How does a nanobody get a grip on a surface where strands meet a helix, and where greasy side chains lie among charged ones? Covering nonpolar surface is generally favorable, but every polar group stripped of water needs a new partner. Our target, a bacterial transcriptional regulator, poses this problem.

Here is the target: MPRATVILREKVIDEEGNIVELTIWRVPVTSRAAEGVRYRLAFVRAGETTPAVLYDNHHPKGPHRHIEGVEEPYPFRGVDKLLVDFQADMRRIKGAGR

And here is the starting nanobody: QVQLQESGGGLVQAGGSLTLSCAVSGLPGFFLPEGWFRQAPGKEREFVAAIKNLLEVTYYTDSVKGRFTISRDNAKNTVFLQMNSLKPEDTAVYYCAAEHPGSSGSVSDQSDYDYWGQGTQVTVSS

Co-folded model of the target and the binder:
Amino acid sequence: MPRATVILREKVIDEEGNIVELTIWRVPVTSRAAEGVRYRLAFVRAGETTPAVLYDNHHPKGPHRHIEGVEEPYPFRGVDKLLVDFQADMRRIKGAGR
Amino acid sequence: QVQLQESGGGLVQAGGSLTLSCAVSGLPGFFLPEGWFRQAPGKEREFVAAIKNLLEVTYYTDSVKGRFTISRDNAKNTVFLQMNSLKPEDTAVYYCAAEHPGSSGSVSDQSDYDYWGQGTQVTVSS
């Protein structure tokens, strides 16, 4: 059986102490991972533990994103689109007027 | 076919400014770390600045901190190095570089950079 393989793994702490943590794995296609990937992309403000932005498809409800605690379904359209969408939400949350 | 091409080098007096550009083609997306290195005559090539654009984090060697700014225009697929308050010690050939996907996380280790431009000369006169 094919093993899970890493596509992307990054963790960065910026100068303000905010944390960006990105993991994307290629995984066997299953009912719980129909996209063929497993991912968690999180932006956490300094001093907090709950992500202000979270994209996660290991969730029991399927692929979702959470923006400031507001959760909604997130249809997967590929890794590149996933990363672009996460960056856009992170930019908006990090700073006014960016 | 990844290609990086630098431009914007030249001769400038101390205290002046220059903007270097690096046109990037063939890289998969914007998520690869991109950086600038420089090599002065008789010296080893050294790290100057890098950007992890996806993460919106920039890195600078100490001698340029506060004077140089790295940025990226994703629409033009171009990396910039704004160099202010230039000193004669900044005289070097400047190289644009990009890391390979899956490289370590160190932006200052030139062995993690697989893609390099041909370089552009910056000369700062006193």

Every structure and binding effect we discuss is computed, not measured. Residues are numbered sequentially along each chain, without an antibody scheme. Each trial alters the best binder so far, the incumbent, and its substitutions carry forward only if they improve on it.

We begin with aspartate in place of Leu54, in CDR2. The starting design has no reliable placement on the target, so we cannot assign the leucine any partners. With aspartate introduced, predicted affinity falls. The variant's placement is also uncertain, leaving no contacts to explain why.

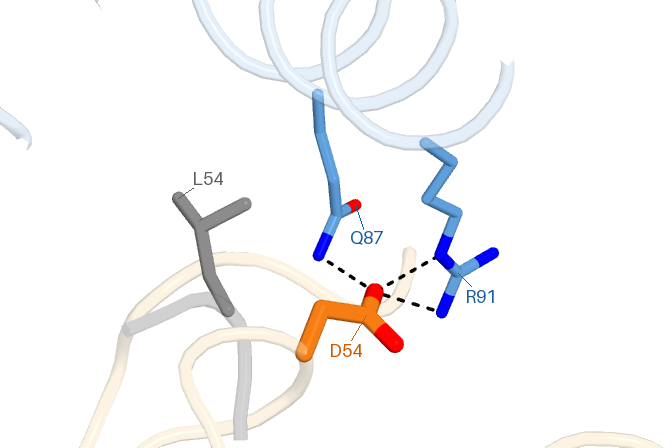
Aspartate in place of Leu54 near target Gln87 and Arg91, with the old binder overlaid on the new pose; old side chains are gray, new ones orange and target residues blue. Dashes in these pictures mark polar contacts in a single prediction; the description keeps to bonds found in a majority of the models.

Next come glutamates in place of Pro33 in CDR1 and Ser103 in CDR3, neither of which has assignable contacts. For this variant, the interface is predicted to bind better, and it becomes the incumbent. Glu103 rests against target Val6, while Glu33 finds no lasting partner, though we cannot separate their contributions.

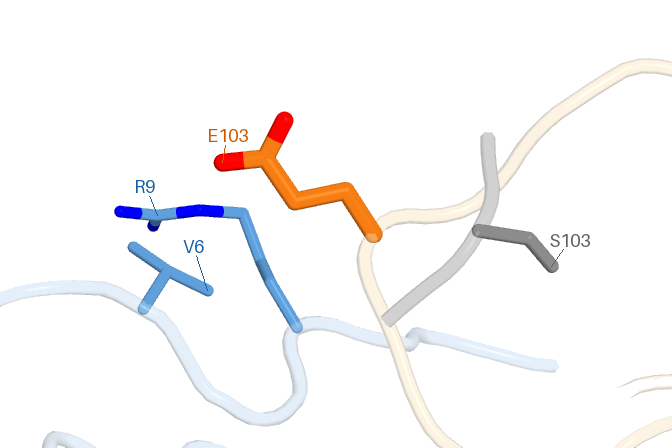
Glutamate in place of Ser103 near target Val6 and Arg9, with the old binder overlaid on the new pose.

Now take valine in place of Gly29, serine in place of Glu33 and arginine in place of Glu99. Of the old residues, only Gly29, in CDR1, even grazes the target, at Asp80. Predicted affinity stands above the incumbent's, so all three carry forward. None of the new residues makes a steady contact, so the gain goes unexplained.

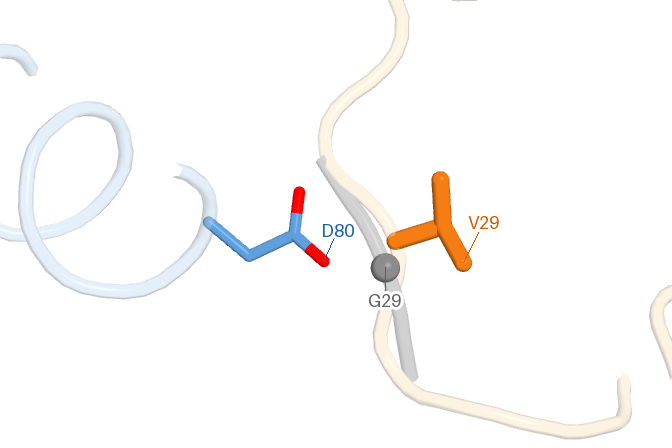
Valine in place of Gly29, with target Asp80.

In CDR3, consider arginine in place of Pro101, whose ring lies against target Leu8 and Leu83. With arginine introduced, computed affinity rises, and we keep it. Arg101 only brushes target Ile7 and Leu8. However, binder Arg99 now forms a salt bridge with target Glu10, binder Ser104 meets that same glutamate, and binder Leu54 trades target Leu22 for Gln87. Removing proline's constraint may let the loop settle differently.

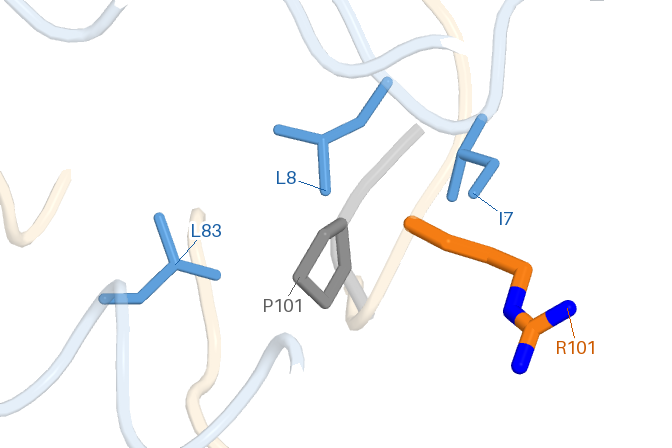
Arginine in place of Pro101, with target Ile7, Leu8 and Leu83.

Next door is leucine in place of Gly102, whose backbone hydrogen-bonds to the backbone of target Ile7 and Arg9. This variant's interface is predicted to bind worse. Leucine contacts target Ile7, Leu8 and Leu83, but those hydrogen bonds disappear, as does the one from binder Phe30 to target Asp80. Added nonpolar contact apparently cannot repay the lost backbone pairing.

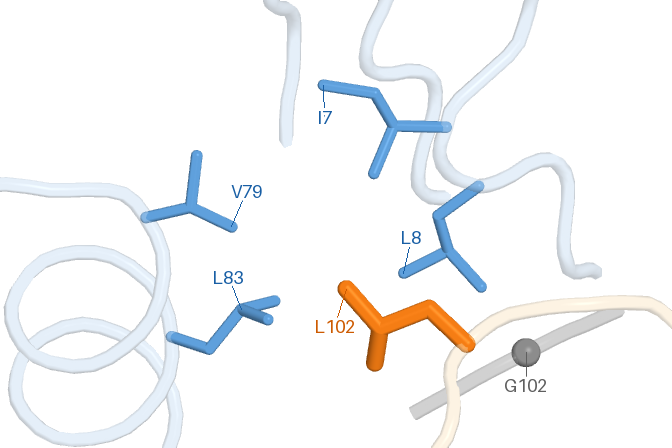
Leucine in place of Gly102 near target Ile7, Leu8, Val79 and Leu83, with the old binder overlaid on the new pose.

Over in CDR2, we have phenylalanine in place of Leu55 and asparagine in place of Val57. Both old residues touch target Val12 and Asp14, and the leucine also reaches Ile19, Val20, Phe43, Met90 and Lys94. Expected affinity stands far below the incumbent's. The binder has no dependable placement now; ring bulk, added polarity or both could be responsible.

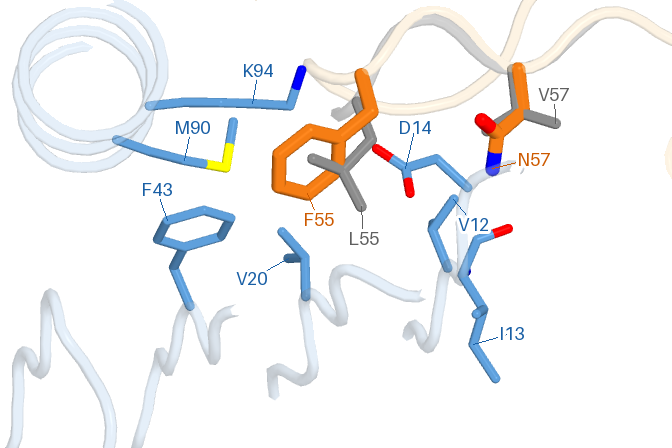
Phenylalanine in place of Leu55 and asparagine in place of Val57, overlaid on the earlier pose near target Val12, Asp14 and Met90.

What about glutamine in place of both Phe30 and Leu55? The leucine occupies that largely nonpolar patch, while Phe30, in CDR1, lies along target Leu83, Val84 and Gln87 and makes a backbone hydrogen bond to Asp80. With both introduced, predicted affinity falls steeply. No convincing complex emerges, plausibly because amides are poor replacements for hydrophobic contacts.

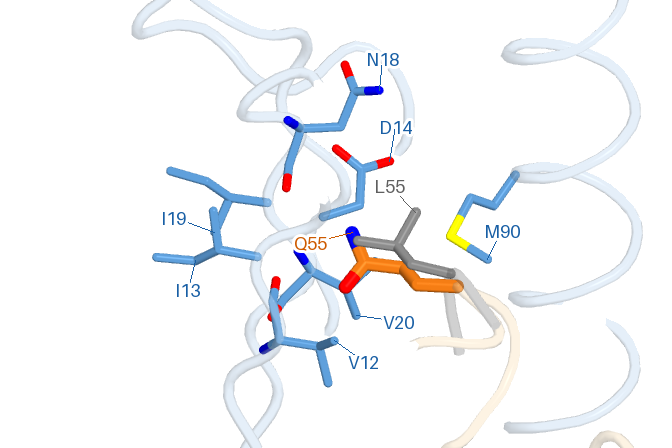
Glutamine in place of Leu55, overlaid on the earlier pose near target Val12, Val20 and Met90.

Another trial puts arginine in place of Leu55 and methionine in place of Val57, the pair covering target Val12 and Asp14. The modelled interface binds far worse, and its geometry is uncertain. Burying a charge in the leucine's place could be costly, but the methionine may contribute too.

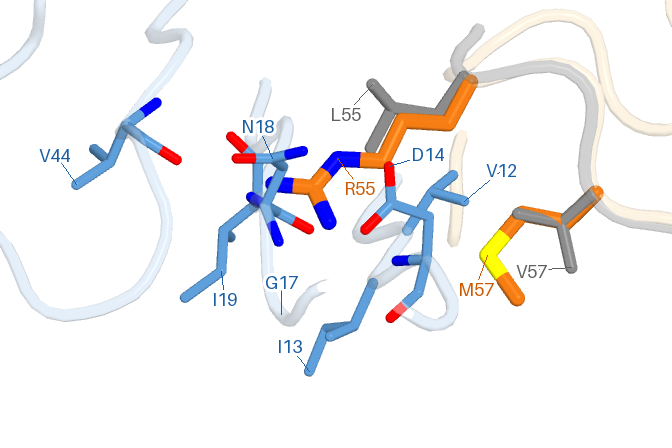
Arginine in place of Leu55 and methionine in place of Val57, overlaid on the earlier pose near target Val12, Asp14 and Ile19.

Now comes proline in place of Val57 alone, again beside target Val12 and Asp14. Computed affinity stands far below the incumbent's, with no trustworthy placement. Proline removes a backbone hydrogen-bond donor and restricts the chain, so it may distort CDR2.

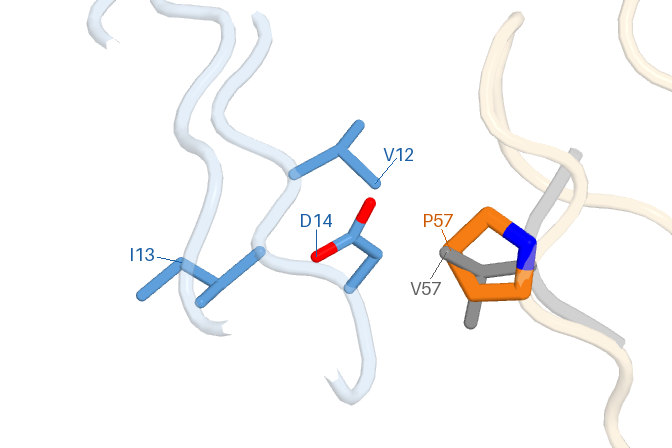
Proline in place of Val57, overlaid on the earlier pose near target Val12, Ile13 and Asp14.

We turn to isoleucine in place of Phe30, lysine in place of Arg101 and arginine in place of Gly102. Phe30 covers the target's helix, Arg101 skims its Ile7 and Leu8, and Gly102 pairs with its strand. With these introduced, predicted affinity falls. Lys101 gains a salt bridge to target Asp80, but Ile30 retains only target Gln87, and Arg102 merely grazes the strand. Those losses probably outweigh the new charge pair.

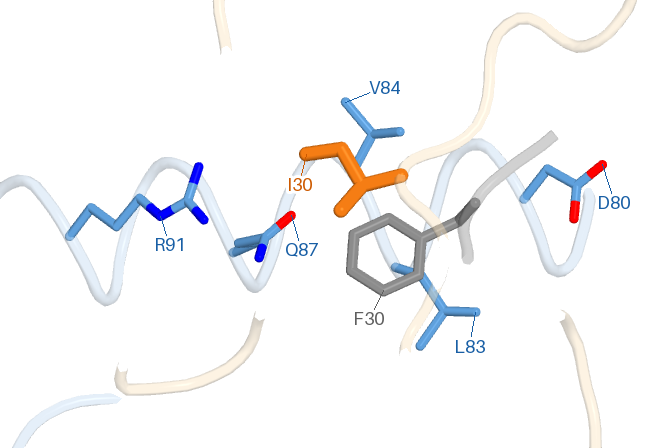
Isoleucine in place of Phe30, with target Asp80, Leu83, Val84 and Gln87.

Try asparagine in place of Gly102 and aspartate in place of Glu103. Beside the glycine's backbone pairing, Glu103 touches target Val6 and forms a salt bridge with target Arg9. This interface is expected to bind worse. Both new residues make only glancing contact, and binder Ser104 loses its hydrogen bonds to target Arg9 and Glu10. The segment seems to peel away from the strand.

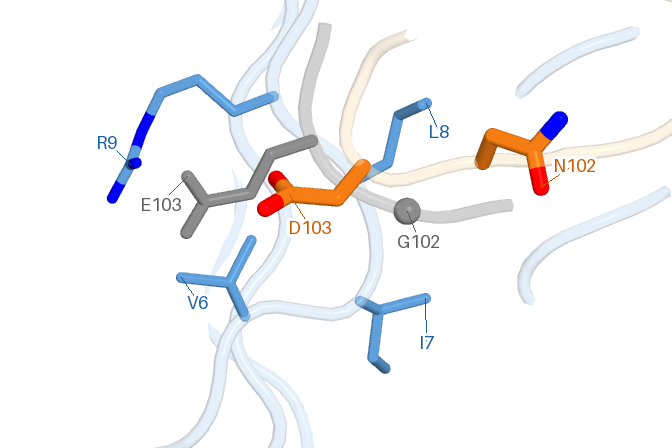
Asparagine in place of Gly102 and aspartate in place of Glu103, with target Val6 through Arg9.

Next we have leucine in place of Phe30, glutamine in place of Arg99 and proline in place of Arg101. The old residues respectively cover the target's helix, pair with its Glu10 and brush its strand. Predicted affinity stands far below the incumbent's. Leu30 keeps target Leu83 and Gln87, Pro101 meets Leu83 too, and Gln99 has no steady partner. Losing the salt bridge and part of Phe30's hold may both matter.

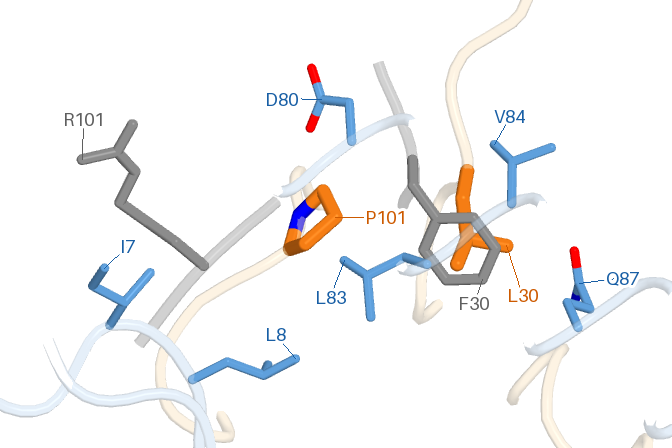
Leucine in place of Phe30 and proline in place of Arg101, with target Leu8, Asp80, Leu83 and Gln87.

Across the three loops, take isoleucine in place of Leu32, tyrosine in place of Leu54 and glutamine in place of Arg101. Leu32 touches target Leu8, which Arg101 grazes, and Leu54 sits against target Val20, Phe86 and Gln87. With these introduced, modelled affinity drops sharply. Ile32 keeps target Leu8 and Gln101 meets target Ile7, but the binder shifts, with Tyr54 hydrogen-bonding to target Asp80. Perhaps the ring cannot fit the leucine's space.

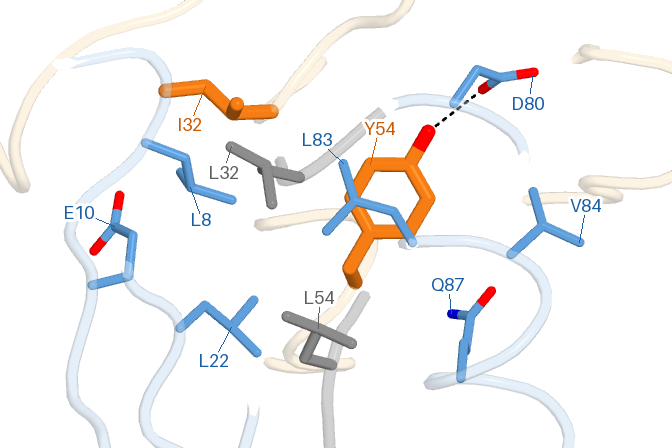
Tyrosine in place of Leu54 and isoleucine in place of Leu32, with target Leu8, Asp80, Leu83 and Gln87.

Now take threonine in place of Leu32 and glutamine in place of Leu54, starting from those same leucine contacts. The predicted interface binds far worse. Thr32 lets go of target Leu8, Gln54 only skims the helix, and binder Leu55 loses target Met90. Polar side chains likely suit these nonpolar surroundings poorly, though neither substitution is isolated.

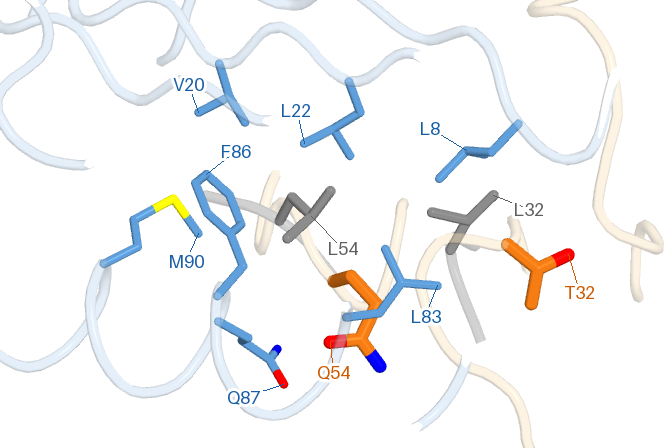
Glutamine in place of Leu54 and threonine in place of Leu32, with target Leu8, Val20, Phe86 and Met90.

Consider tyrosine in place of Leu55, which spans from target Val12 and Val20 to Met90 and Lys94. Expected affinity stands far below the incumbent's. Tyr55 hydrogen-bonds to target Glu10 and touches Val12, Val20 and Leu22, but leaves the helix, while binder Lys52 and Val57 lose target Val12. Together with the earlier replacements, this suggests that leucine's shape matters as well as its hydrophobicity.

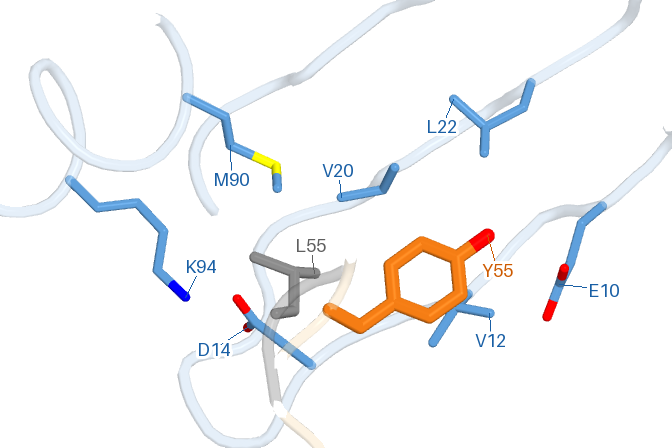
Tyrosine in place of Leu55, with target Glu10, Val12, Val20 and Met90.

Then we have isoleucine in place of Leu32, beside target Leu8, and valine in place of Asn53, which makes a backbone hydrogen bond to target Gln87. With both introduced, predicted affinity rises, giving a new incumbent. Ile32 touches target Leu8 and Glu10, Val53 only brushes Gln87, and binder Leu54 gains target Leu22. Better packing may outweigh the lost bond, but the credit belongs to the pair.

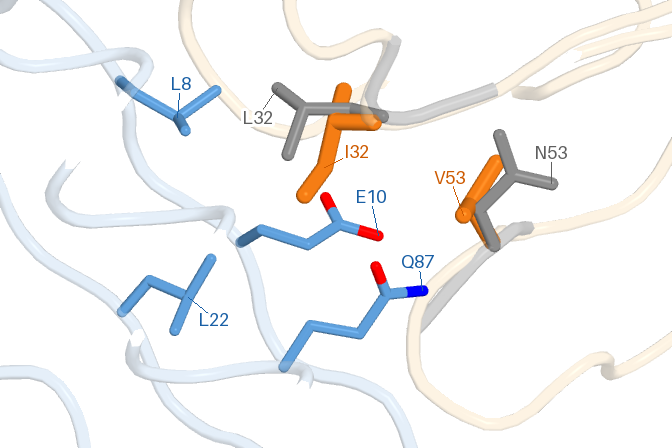
Isoleucine in place of Leu32 and valine in place of Asn53, with target Leu8, Glu10, Leu22 and Gln87.

From there, take isoleucine in place of Val29, valine in place of Ile32 and aspartate in place of Gly102. The old residues respectively graze target Asp80, touch Leu8 and Glu10, and pair with Ile7 and Arg9. The computed interface binds far worse. Ile29 still grazes, Val32 keeps only target Leu8, and Asp102 pairs only with target Arg9, which loses its salt bridge to binder Glu103. Repulsion between the new aspartate and nearby target Glu10 may contribute.

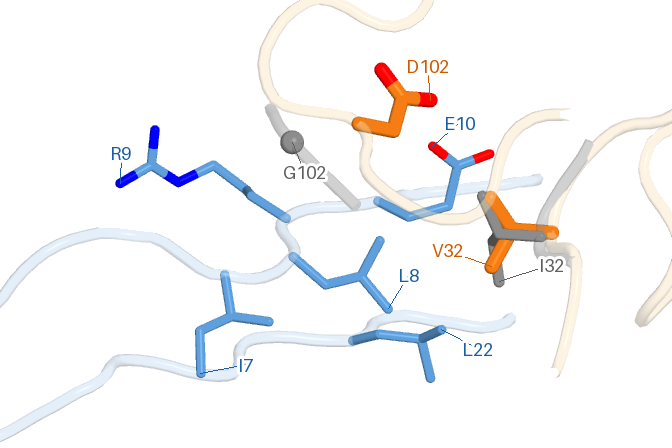
Aspartate in place of Gly102 and valine in place of Ile32, with target Ile7 through Glu10.

Now consider isoleucine in place of Leu54, asparagine in place of Gly102 and glutamate in place of Ser104. Leu54 touches target Val20, Leu22, Phe86, Gln87 and Met90; the other two pair with the strand, and Ser104 also hydrogen-bonds to target Glu10. Predicted affinity stands far below the incumbent's. Ile54 keeps most of the leucine's contacts, but Asn102 hardly reaches the strand and Glu104 has no steady partner, so CDR3 is the likelier cause.

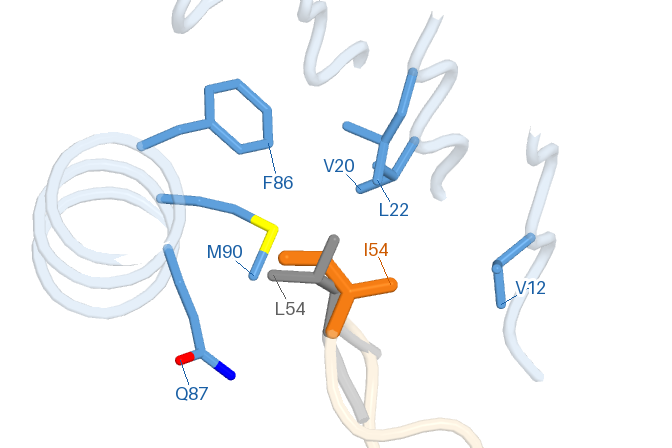
Isoleucine in place of Leu54, with target Val12, Val20, Phe86 and Met90.

The best design therefore carries Val29, Ile32, Ser33, Val53, Arg99, Arg101 and Glu103. It is predicted to bind far better than the start, through a confidently modelled interface.

Here is its sequence: QVQLQESGGGLVQAGGSLTLSCAVSGLPVFFISEGWFRQAPGKEREFVAAIKVLLEVTYYTDSVKGRFTISRDNAKNTVFLQMNSLKPEDTAVYYCAARHRGESGSVSDQSDYDYWGQGTQVTVSS

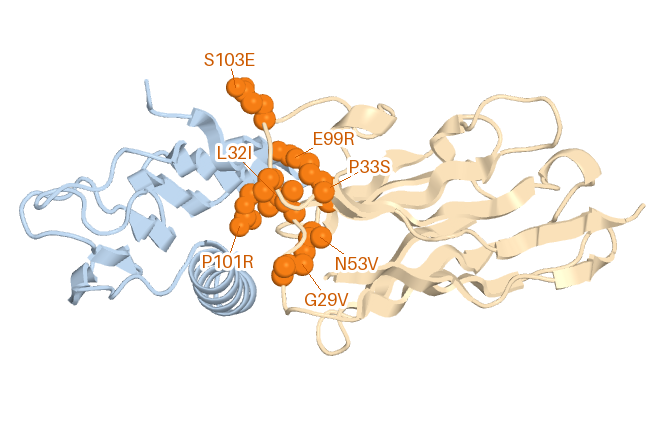
The whole final complex, with the target pale blue, the binder pale orange and side chains that differ from the start as orange spheres.

So what does this target want? Between its strands and helix, the predictions favor aliphatic side chains from CDR2, namely Leu54 and Leu55, with Val57 alongside. In CDR1, they favor aromatic Phe30 on the helix and Ile32 against target Leu8.

Along the target's strand, they favor backbone pairing through small binder residues, Gly102 and Ser104. Complementary charges surround these contacts in the final model: binder Lys52 and Arg99 meet target Glu10, binder Glu103 meets target Arg9, binder Arg101 meets target Asp80, and binder Glu56 meets target Arg91.

The clearest things to avoid, each predicted from a lone substitution, are tyrosine at binder position 55, proline at 57 and leucine at 102. More tentatively, the predictions discourage polar replacements at 30, 32, 54 and 55, any side chain at 102, and acidic groups beside target Glu10.